Substitutions in an antibody Fv modelled against an Erwiniaceae conjugal transfer protein

A tyrosine on a short helix, with an aspartate and a lysine nearby and charged loops around it, marks the site studied here. The target is a conjugal transfer nickase/helicase domain-containing protein from Erwiniaceae, and the binder is an antibody Fv. Nothing is measured in an assay: all structures and effects on binding are a model's predictions.

Target sequence: MLPESAPAGEESISEVSRQESGKPEITDGEGFLQWLRQSVTDGTLSVNERDSVLHILARFIFVASPDIFYKYLSSAGDDIQDKHQLQKSFEALSVHHSRNGKGLYHYHKYDEPDKSGRFIKVSGYMIETNLIFRKGSCPPDSIWLSPRS

Starting design: VH: EVQLQESGPSLVKPSQTLSLTCSVTGDSVSSHQRSWIRKFPGNKLEYMGYISSRGSTGYHPSLKSRISITRDTSKNQHYLQLSSVTTEDTATYYCANSEMSYWGEGTLVTVSA VL: DIVLTQSPATLSVTPGDSVSLSCRASQSIKFAVHWYQQKSHESPRLLIKYAELLYSGIPSRFSGSGSGTDFTLSINSVETEDFGMYFCQQSKRQPLTFGGGTKLEIK

A model of the two together, with the target as the first chain:
């Protein structure tokens, strides 16, 4: 896991997102979503930093793929073996926005905050910010991402 | 462009407190987790600790009794304090972003009588 | 603490050679290993995150593989700017730890 998620909170995240007594009560995708919520609340996942896996885009939060699943599988999701099955379980929750039958969105992520010059293409899911942030606690939009032109 | 720059004294006497500043430009110091890392002679790297965007801290267990990481949002800086230093604290000190994807230039601190 | 053991300690090669650097963890860290390059008088530079994800702006001659306890950084056709120190780092458990490094030097 990259440094932003390396501190002591990583171990806490692992414990919080596992529900030992309720295992048949939630799916792997539900556990992932709970972990995502908790990690934002605890500040153990950064938001809107150039290399963050989470970026605010108006009423949505962009969740970078495949990075986010590797972070989860390397921490709270340690007992999950198959990234693709985890990703499918998350998609089955149907909390991500889709268009034209496609659930992944593609953005340009820039090296500079004025969104000029060099960029890379990034892919991720768009979920409503209210699934992650309490009312009034959502950060402003990311300065790093722009829609594909 | 996001830039990180360490500053502080290059020489510290044993038993004193080492105090370093990381100045952040092109980004807000309080928007993201900030980390301190040091490299000892012999190329050994040690992650010292962090301050989160919410102001909470986490420290390497071996340093817990001597380390403090703080920030000042009005100056856009964060700070490392390491008390009761010995010659074993001689190292190059770096600040880094939350991903450790970019680092300051580093500053060598020698602890010597 | 999770100990990361890098081998070899030094690797002497000629530009154009392809090389592999090893990082072995004292316990499973799944994919939570990251690779850094540090040249003389420079700061560490992130190359690979999560064992296999190439960081933005890093040349494609760099690649990473492995999971669990055994990890490899590969450089296909070493270039003169590639000489320096290479470190692995784990983010699975606190405290975060680095490997002891591998020095890649010109033969």
């Amino acid at each position: 896991m990259l440094p932003e998620s390396a501190p002591a909170g990583e171990e806490s995240i692992s414990e919080v997102s596992r529900q030992e007594s309720g295992k048949p009560e939630i799916t792997d995708g539900e556990g992932f979503l709970q972990w995502l919520r908790q990690s934002v609340t605890d500040g153990t996942l950064s938001v809107n930093e150039r290399d963050s896996v989470l970026h605010i885009l108006a009423r949505f939060i962009f969740v970078a793929s495949p990075d986010i699943f590797y972070k989860y599988l390397s921490s709270a999701g340690d007992d999950i073996q198959d990234k693709h099955q985890l990703q499918k379980s998350f998609e089955a929750l149907s909390v991500h926005h889709s268009r034209n039958g496609k659930g992944l969105y593609h953005y340009h992520k820039y090296d500079e905050p004025d969104k000029s010059g060099r960029f890379i293409k990034v892919s991720g899911y768009m979920i409503e910010t209210n699934l992650i942030f309490r009312k009034g606690s959502c950060p402003p939009d990311s300065i790093w991402l722009s829609p594909r032109s | 462009e996001v830039q990180l720059q360490e500053s502080g004294p290059s020489l510290v006497k044993p038993s004193q407190t080492l105090s370093l500043t990381c100045s952040v430009t092109g980004d807000s110091v309080s928007s993201h987790q900030r980390s301190w890392i040091r490299k000892f002679p012999g190329n050994k790297l040690e992650y010292m600790g962090y301050i989160s965007s919410r102001g909470s801290t986490g420290y390497h267990p071996s340093l817990k009794s001597r380390i403090s990481i703080t920030r000042d949002t009005s100056k856009n800086q964060h700070y490392l304090q390491l008390s009761s230093v010995t010659t074993e604290d001689t190292a190059t000190y770096y600040c880094a972003n939350s991903e450790m994807s970019y680092w300051g230039e580093g500053t060598l601190v020698t602890v010597s009588a | 603490d999770i100990v990361l053991t890098q081998s070899p300690a030094t690797l002497s090669v000629t530009p154009g050679d392809s090389v592999s650097l090893s990082c072995r963890a004292s316990q499973s860290i799944k994919f939570a290993v990251h690779w850094y390059q540090q040249k003389s008088h420079e700061s560490p530079r992130l190359l690979i995150k999560y064992a296999e994800l190439l960081y933005s702006g890093i040349p494609s001659r760099f690649s990473g593989s492995g999971s669990g306890t055994d990890f490899t950084l590969s450089i296909n056709s070493v270039e003169t700017e590639d000489f320096g120190m290479y470190f692995c780092q784990q983010s699975k458990r606190q405290p975060l730890t680095f490997g002891g490094g591998t020095k890649l030097e010109i033969k």

Numbering runs sequentially along each chain and follows no antibody scheme. At the start, light F31, Y50 and L53 gather around that tyrosine, target Y70. Light K49 forms a salt bridge with target D67, and heavy E99 with target K71. Each mutant is compared with the parent sequence, meaning the best design up to that point.

(1) Heavy S53P is predicted to bind far worse. The CDR-H2 serine has no lasting contact with the target, yet with proline the complex cannot be placed reliably. Proline restricts the backbone and removes an amide hydrogen, so it may distort the loop that presents heavy R54 to target T41 and D42.

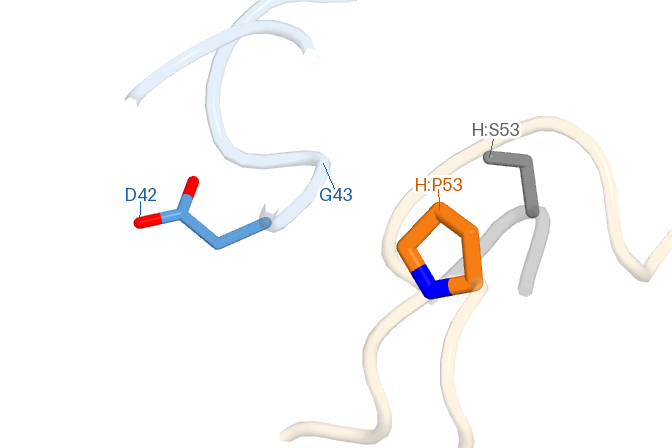
Heavy S53P near target D42 and G43, with the old side chain in gray, the new one in orange and target residues in blue. The close-ups each come from a single predicted structure, whose polar contacts are dashed; only those that persist from model to model count as bonds in the text.

(2) Light H34W is inferior by the score. The histidine, at the end of CDR-L1, does not steadily engage the target, and the mutant has no dependable binding geometry. No lost side-chain contact explains this, though the larger indole may crowd its surroundings.

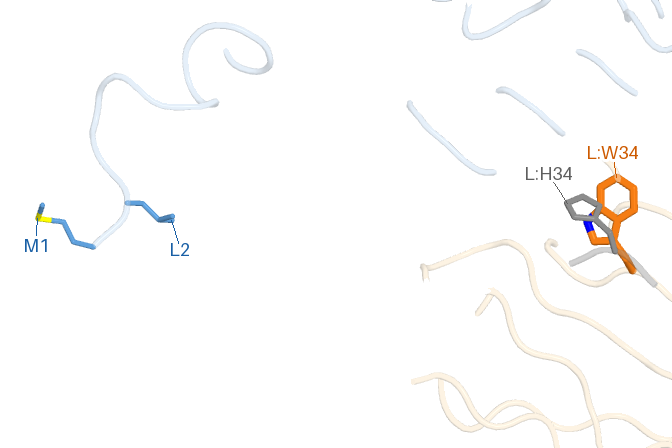
Light H34W, with target M1 and L2.

(3) With light F31Y/E52P, the modelled interaction gets stronger. In CDR-L1, the new tyrosine keeps the phenylalanine's contact with target Y70 and also reaches target L73. In CDR-L2, proline rests against target Y70, to which the glutamate was hydrogen-bonded. The Fv shifts, and light Y50 gains contact with target S74. Broader packing along the helix is a plausible cause, but neither substitution can be credited alone. Both enter the parent sequence.

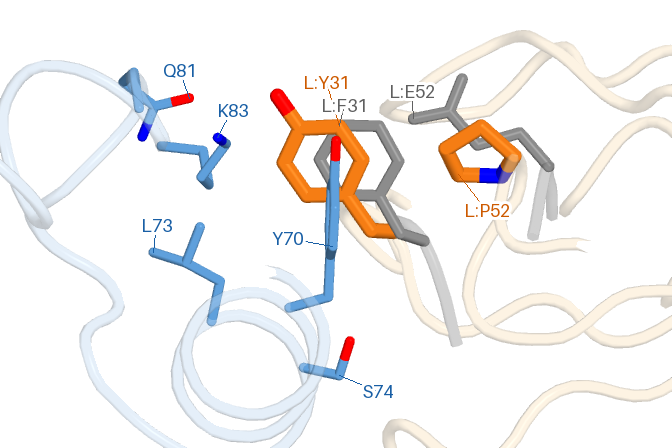
Light F31Y/E52P, with target Y70, L73, S74, Q81 and K83.

(4) Heavy H32G is predicted to strengthen binding. The CDR-H1 histidine lies against target E49, whereas glycine only grazes target S46 and E49. As the Fv repositions, other residues take up target E49: heavy R34 through a salt bridge, heavy S98 through a hydrogen bond and heavy D27 through packing. Heavy R54 loses a hydrogen bond to the backbone of target D42, and heavy Y102 loses contact with target R50 and D51. Removing the ring appears to give better partners access to the carboxylate. The substitution is carried forward.

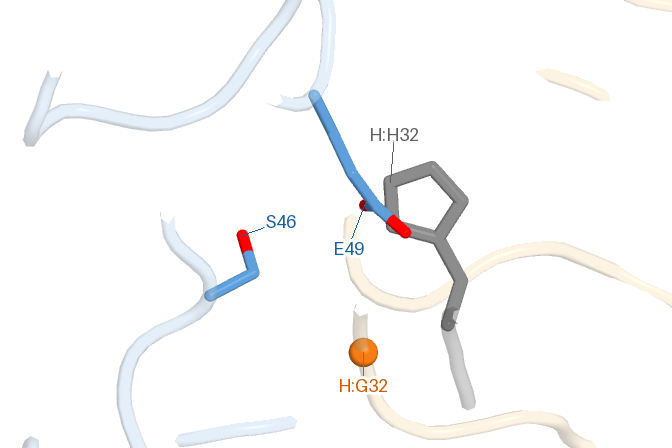
Heavy H32G, with target S46 and E49.

(5) Heavy R54Y is predicted to weaken binding. The CDR-H2 arginine hydrogen-bonds to the backbone of target V40 and T41. Tyrosine keeps the bond to V40 and lies across target T41, D42 and G43. Arginine probably suits this helix end better, since exposed carbonyls favor a positive group rich in hydrogen-bond donors. The parent sequence keeps it.

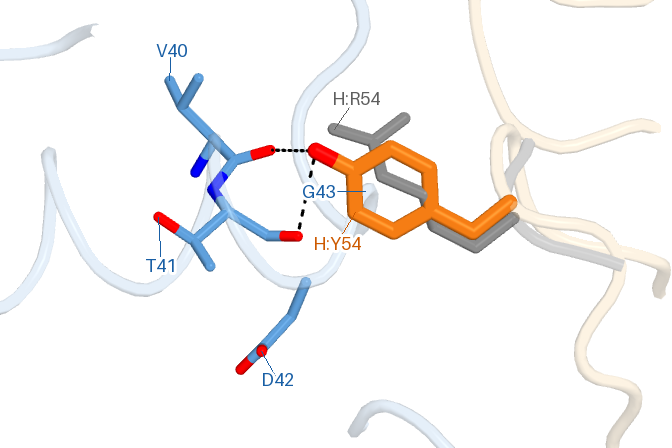
Heavy R54Y, with target V40, T41, D42 and G43.

(6) With heavy S35G, the modelled interaction gets weaker. Neither residue at this CDR-H1 position holds a contact with the target, and a new contact between light S56 and target I120 does not explain the decline. The serine may help support the structure of the Fv.

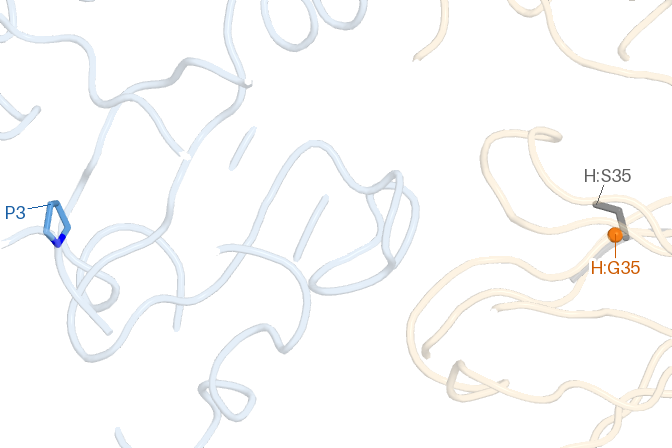
Heavy S35G, with target P3.

(7) Light S91N leaves predicted binding essentially unchanged. Neither serine nor asparagine engages the target consistently from this CDR-L3 position, which fits a neutral exchange of small polar residues. The substitution is not adopted.

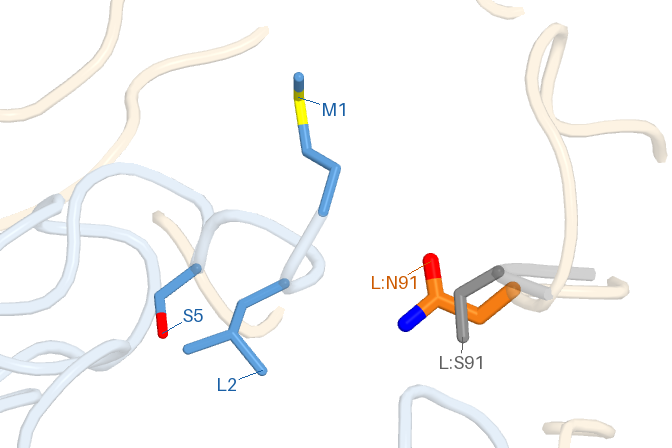
Light S91N, with target M1, L2 and S5.

(8) The light Y55N mutant is predicted to bind worse. The CDR-L2 tyrosine both rests on target D51 and hydrogen-bonds to it. Asparagine does neither, presumably because it is too short to bring its donor group to the carboxylate. Light S56 gains contact with target I120, but this does not compensate.

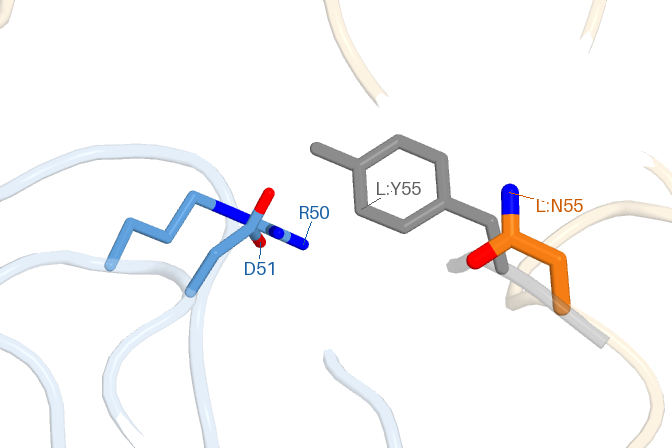
Light Y55N, with target R50 and D51.

(9) Light Y50P is far inferior by the score. This CDR-L2 tyrosine spans target Y70, K71 and S74 and hydrogen-bonds to K71. Proline only brushes target Y70, and light K30 loses its hydrogen bond to the backbone of target L73. Lost coverage of the helix is the likely cause, perhaps compounded by strain in the loop.

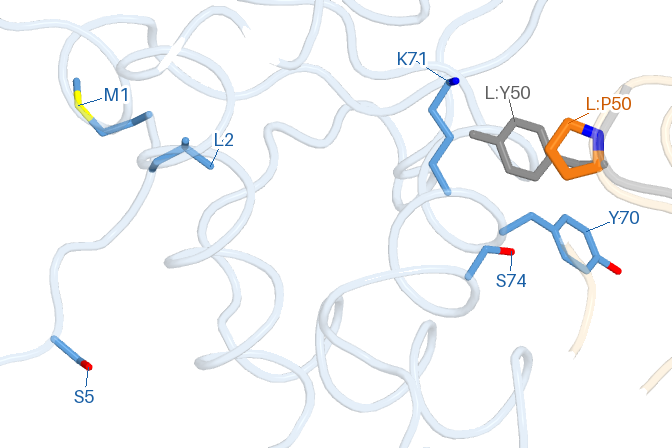
Light Y50P, with target residues including Y70, K71 and S74.

(10) Heavy N97G/light Y31G is predicted to weaken binding greatly. In the parent sequence, heavy N97 in CDR-H3 makes only marginal contact with target E49, while light Y31 lies on target Y70 and L73 and uses its backbone to hydrogen-bond to target S74. The mutant yields no trustworthy placement. The glycines may remove packing and loosen their loops, but their effects cannot be separated.

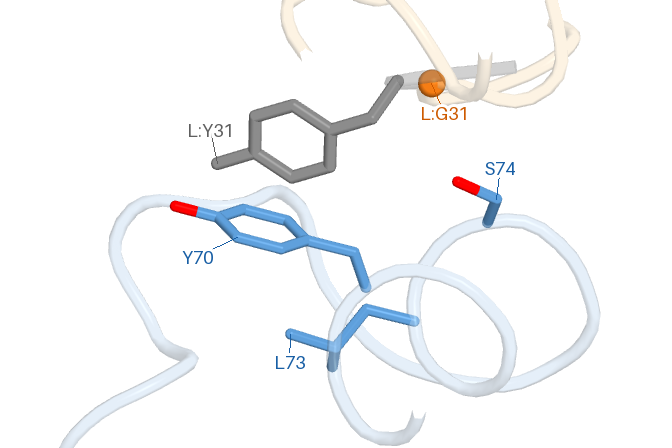
Light Y31G, with target Y70, L73 and S74.

(11) With light Y50R, the modelled interaction gets much weaker. The ring that covers target Y70, K71 and S74 is gone, and the mutant's orientation is too uncertain for new contacts to be assigned. A flexible arginine is probably a poor replacement for that flat surface, and it would bring positive charge near target K71.

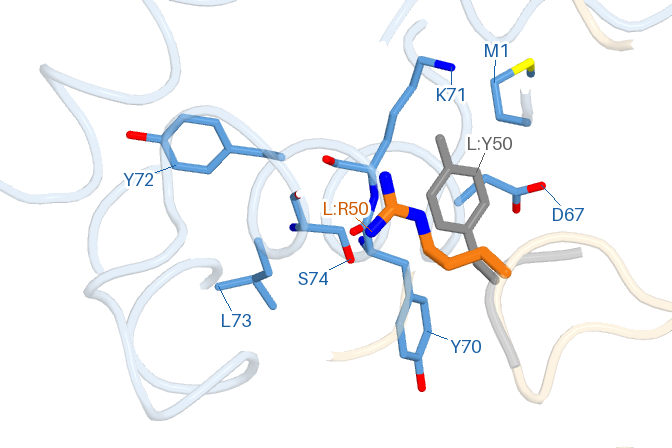
Light Y50R laid onto the pose of the parent sequence, with target residues including D67, Y70, K71 and S74.

(12) Light K30I is about equal by the score. The CDR-L1 lysine hydrogen-bonds to the backbone of target L73, D78 and I80 and forms a salt bridge with D78. Isoleucine simply leans on target D78, while light R93 gains a salt bridge to it. This handover may offset the lost polar contacts. The parent sequence retains lysine.

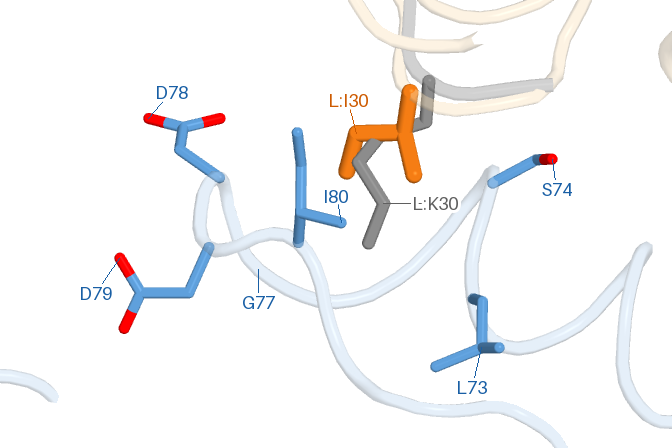
Light K30I, with target residues including L73, D78 and I80.

(13) Light H34F is predicted to bind worse. Like the histidine, phenylalanine has no persistent target contact, but the heavy chain's contacts change. Heavy D27 and S98 release target E49 and heavy E99 leaves target D51, although heavy Y102 regains its hydrogen bond to target R50. Together with the tryptophan mutant, this suggests that a larger, less polar ring here disturbs the interface indirectly, perhaps through the pairing of the chains.

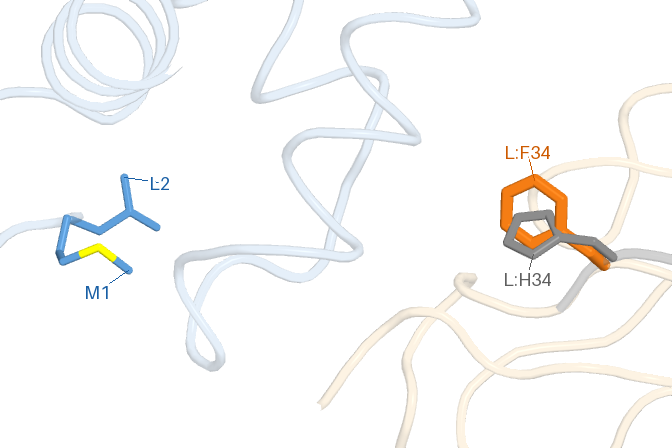
Light H34F, with target M1 and L2.

(14) Light Y50T is predicted to weaken binding sharply. Threonine still touches target Y70 but lacks the tyrosine's contacts with target K71 and S74. Elsewhere, heavy D27 loses its packing against target E49, and light S56 meets target I120. The proline, arginine and threonine mutants together suggest that this position needs the reach and breadth of the tyrosine ring, for which a hydroxyl alone is no substitute.

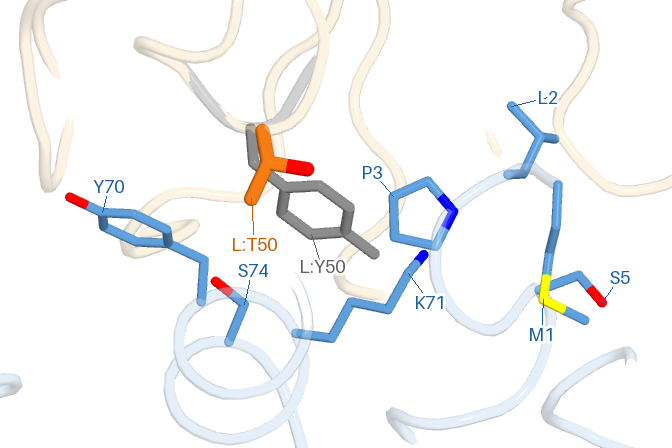
Light Y50T, with target residues including Y70, K71 and S74.

(15) The light L53F mutant is inferior by the score. The CDR-L2 leucine fits against target D67 and Y70, whereas phenylalanine contacts target P66 and Y70. Light K49 loses its salt bridge with target D67 and sits near the like-charged target K71, and light P52 comes away from target Y70. The bulkier ring seems to displace useful neighbors, and leucine stays.

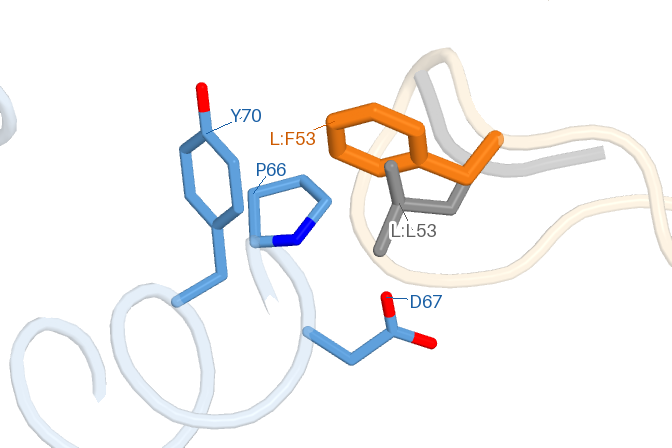
Light L53F, with target P66, D67 and Y70.

(16) Light I29Y is predicted to bind far better. The CDR-L1 isoleucine only skims target S74, and the tyrosine has no stable target contact, so local contacts do not explain the gain. Across the interface, heavy E1 forms a backbone-to-backbone hydrogen bond with target D111, heavy V2 settles against target R50, and heavy D27 hydrogen-bonds to the backbone of R50. Light K30 loses its bonds to the backbone of target L73 and D78, and light S56 loses its bond to target R50. The tyrosine may reshape its loop and alter how the Fv sits. The substitution is kept.

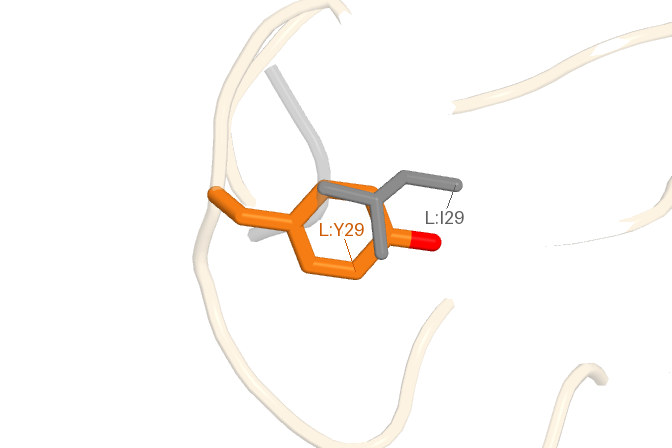
Light I29Y, with no target residue near enough to be drawn.

The best design overall combines heavy H32G with light I29Y/F31Y/E52P. It is predicted to bind far better than the starting design, and its interface is modelled with confidence.

Final design: VH: EVQLQESGPSLVKPSQTLSLTCSVTGDSVSSGQRSWIRKFPGNKLEYMGYISSRGSTGYHPSLKSRISITRDTSKNQHYLQLSSVTTEDTATYYCANSEMSYWGEGTLVTVSA VL: DIVLTQSPATLSVTPGDSVSLSCRASQSYKYAVHWYQQKSHESPRLLIKYAPLLYSGIPSRFSGSGSGTDFTLSINSVETEDFGMYFCQQSKRQPLTFGGGTKLEIK

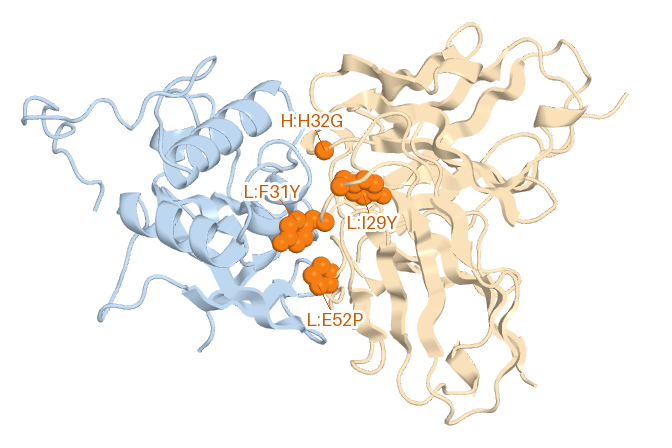
The whole final complex, with the target in pale blue, the binder in pale orange and side chains that differ from the start as orange spheres.

For this target, the predictions favor close packing over the helix bearing target Y70, K71, L73 and S74. They call for tyrosine at light 50, leucine rather than phenylalanine at light 53, and light Y31 and P52 as a pair. Around this patch, they favor complementary polar side chains: light K49 facing target D67, heavy E99 facing target K71, light Y55 reaching target D51, and heavy R54 donating hydrogen bonds to the backbone of target V40 and T41. Glycine at heavy 32 appears to open target E49 to heavy R34 and S98, and tyrosine at light 29 is strongly favored despite making no steady contact itself.

Light 30 tolerates isoleucine and light 91 tolerates asparagine. The predictions argue against replacing light Y50, shortening light Y55, exchanging heavy R54 for tyrosine or enlarging the ring at light 34. They also disfavor proline at heavy 53, glycine at heavy 35, and glycines placed together at heavy 97 and light 31.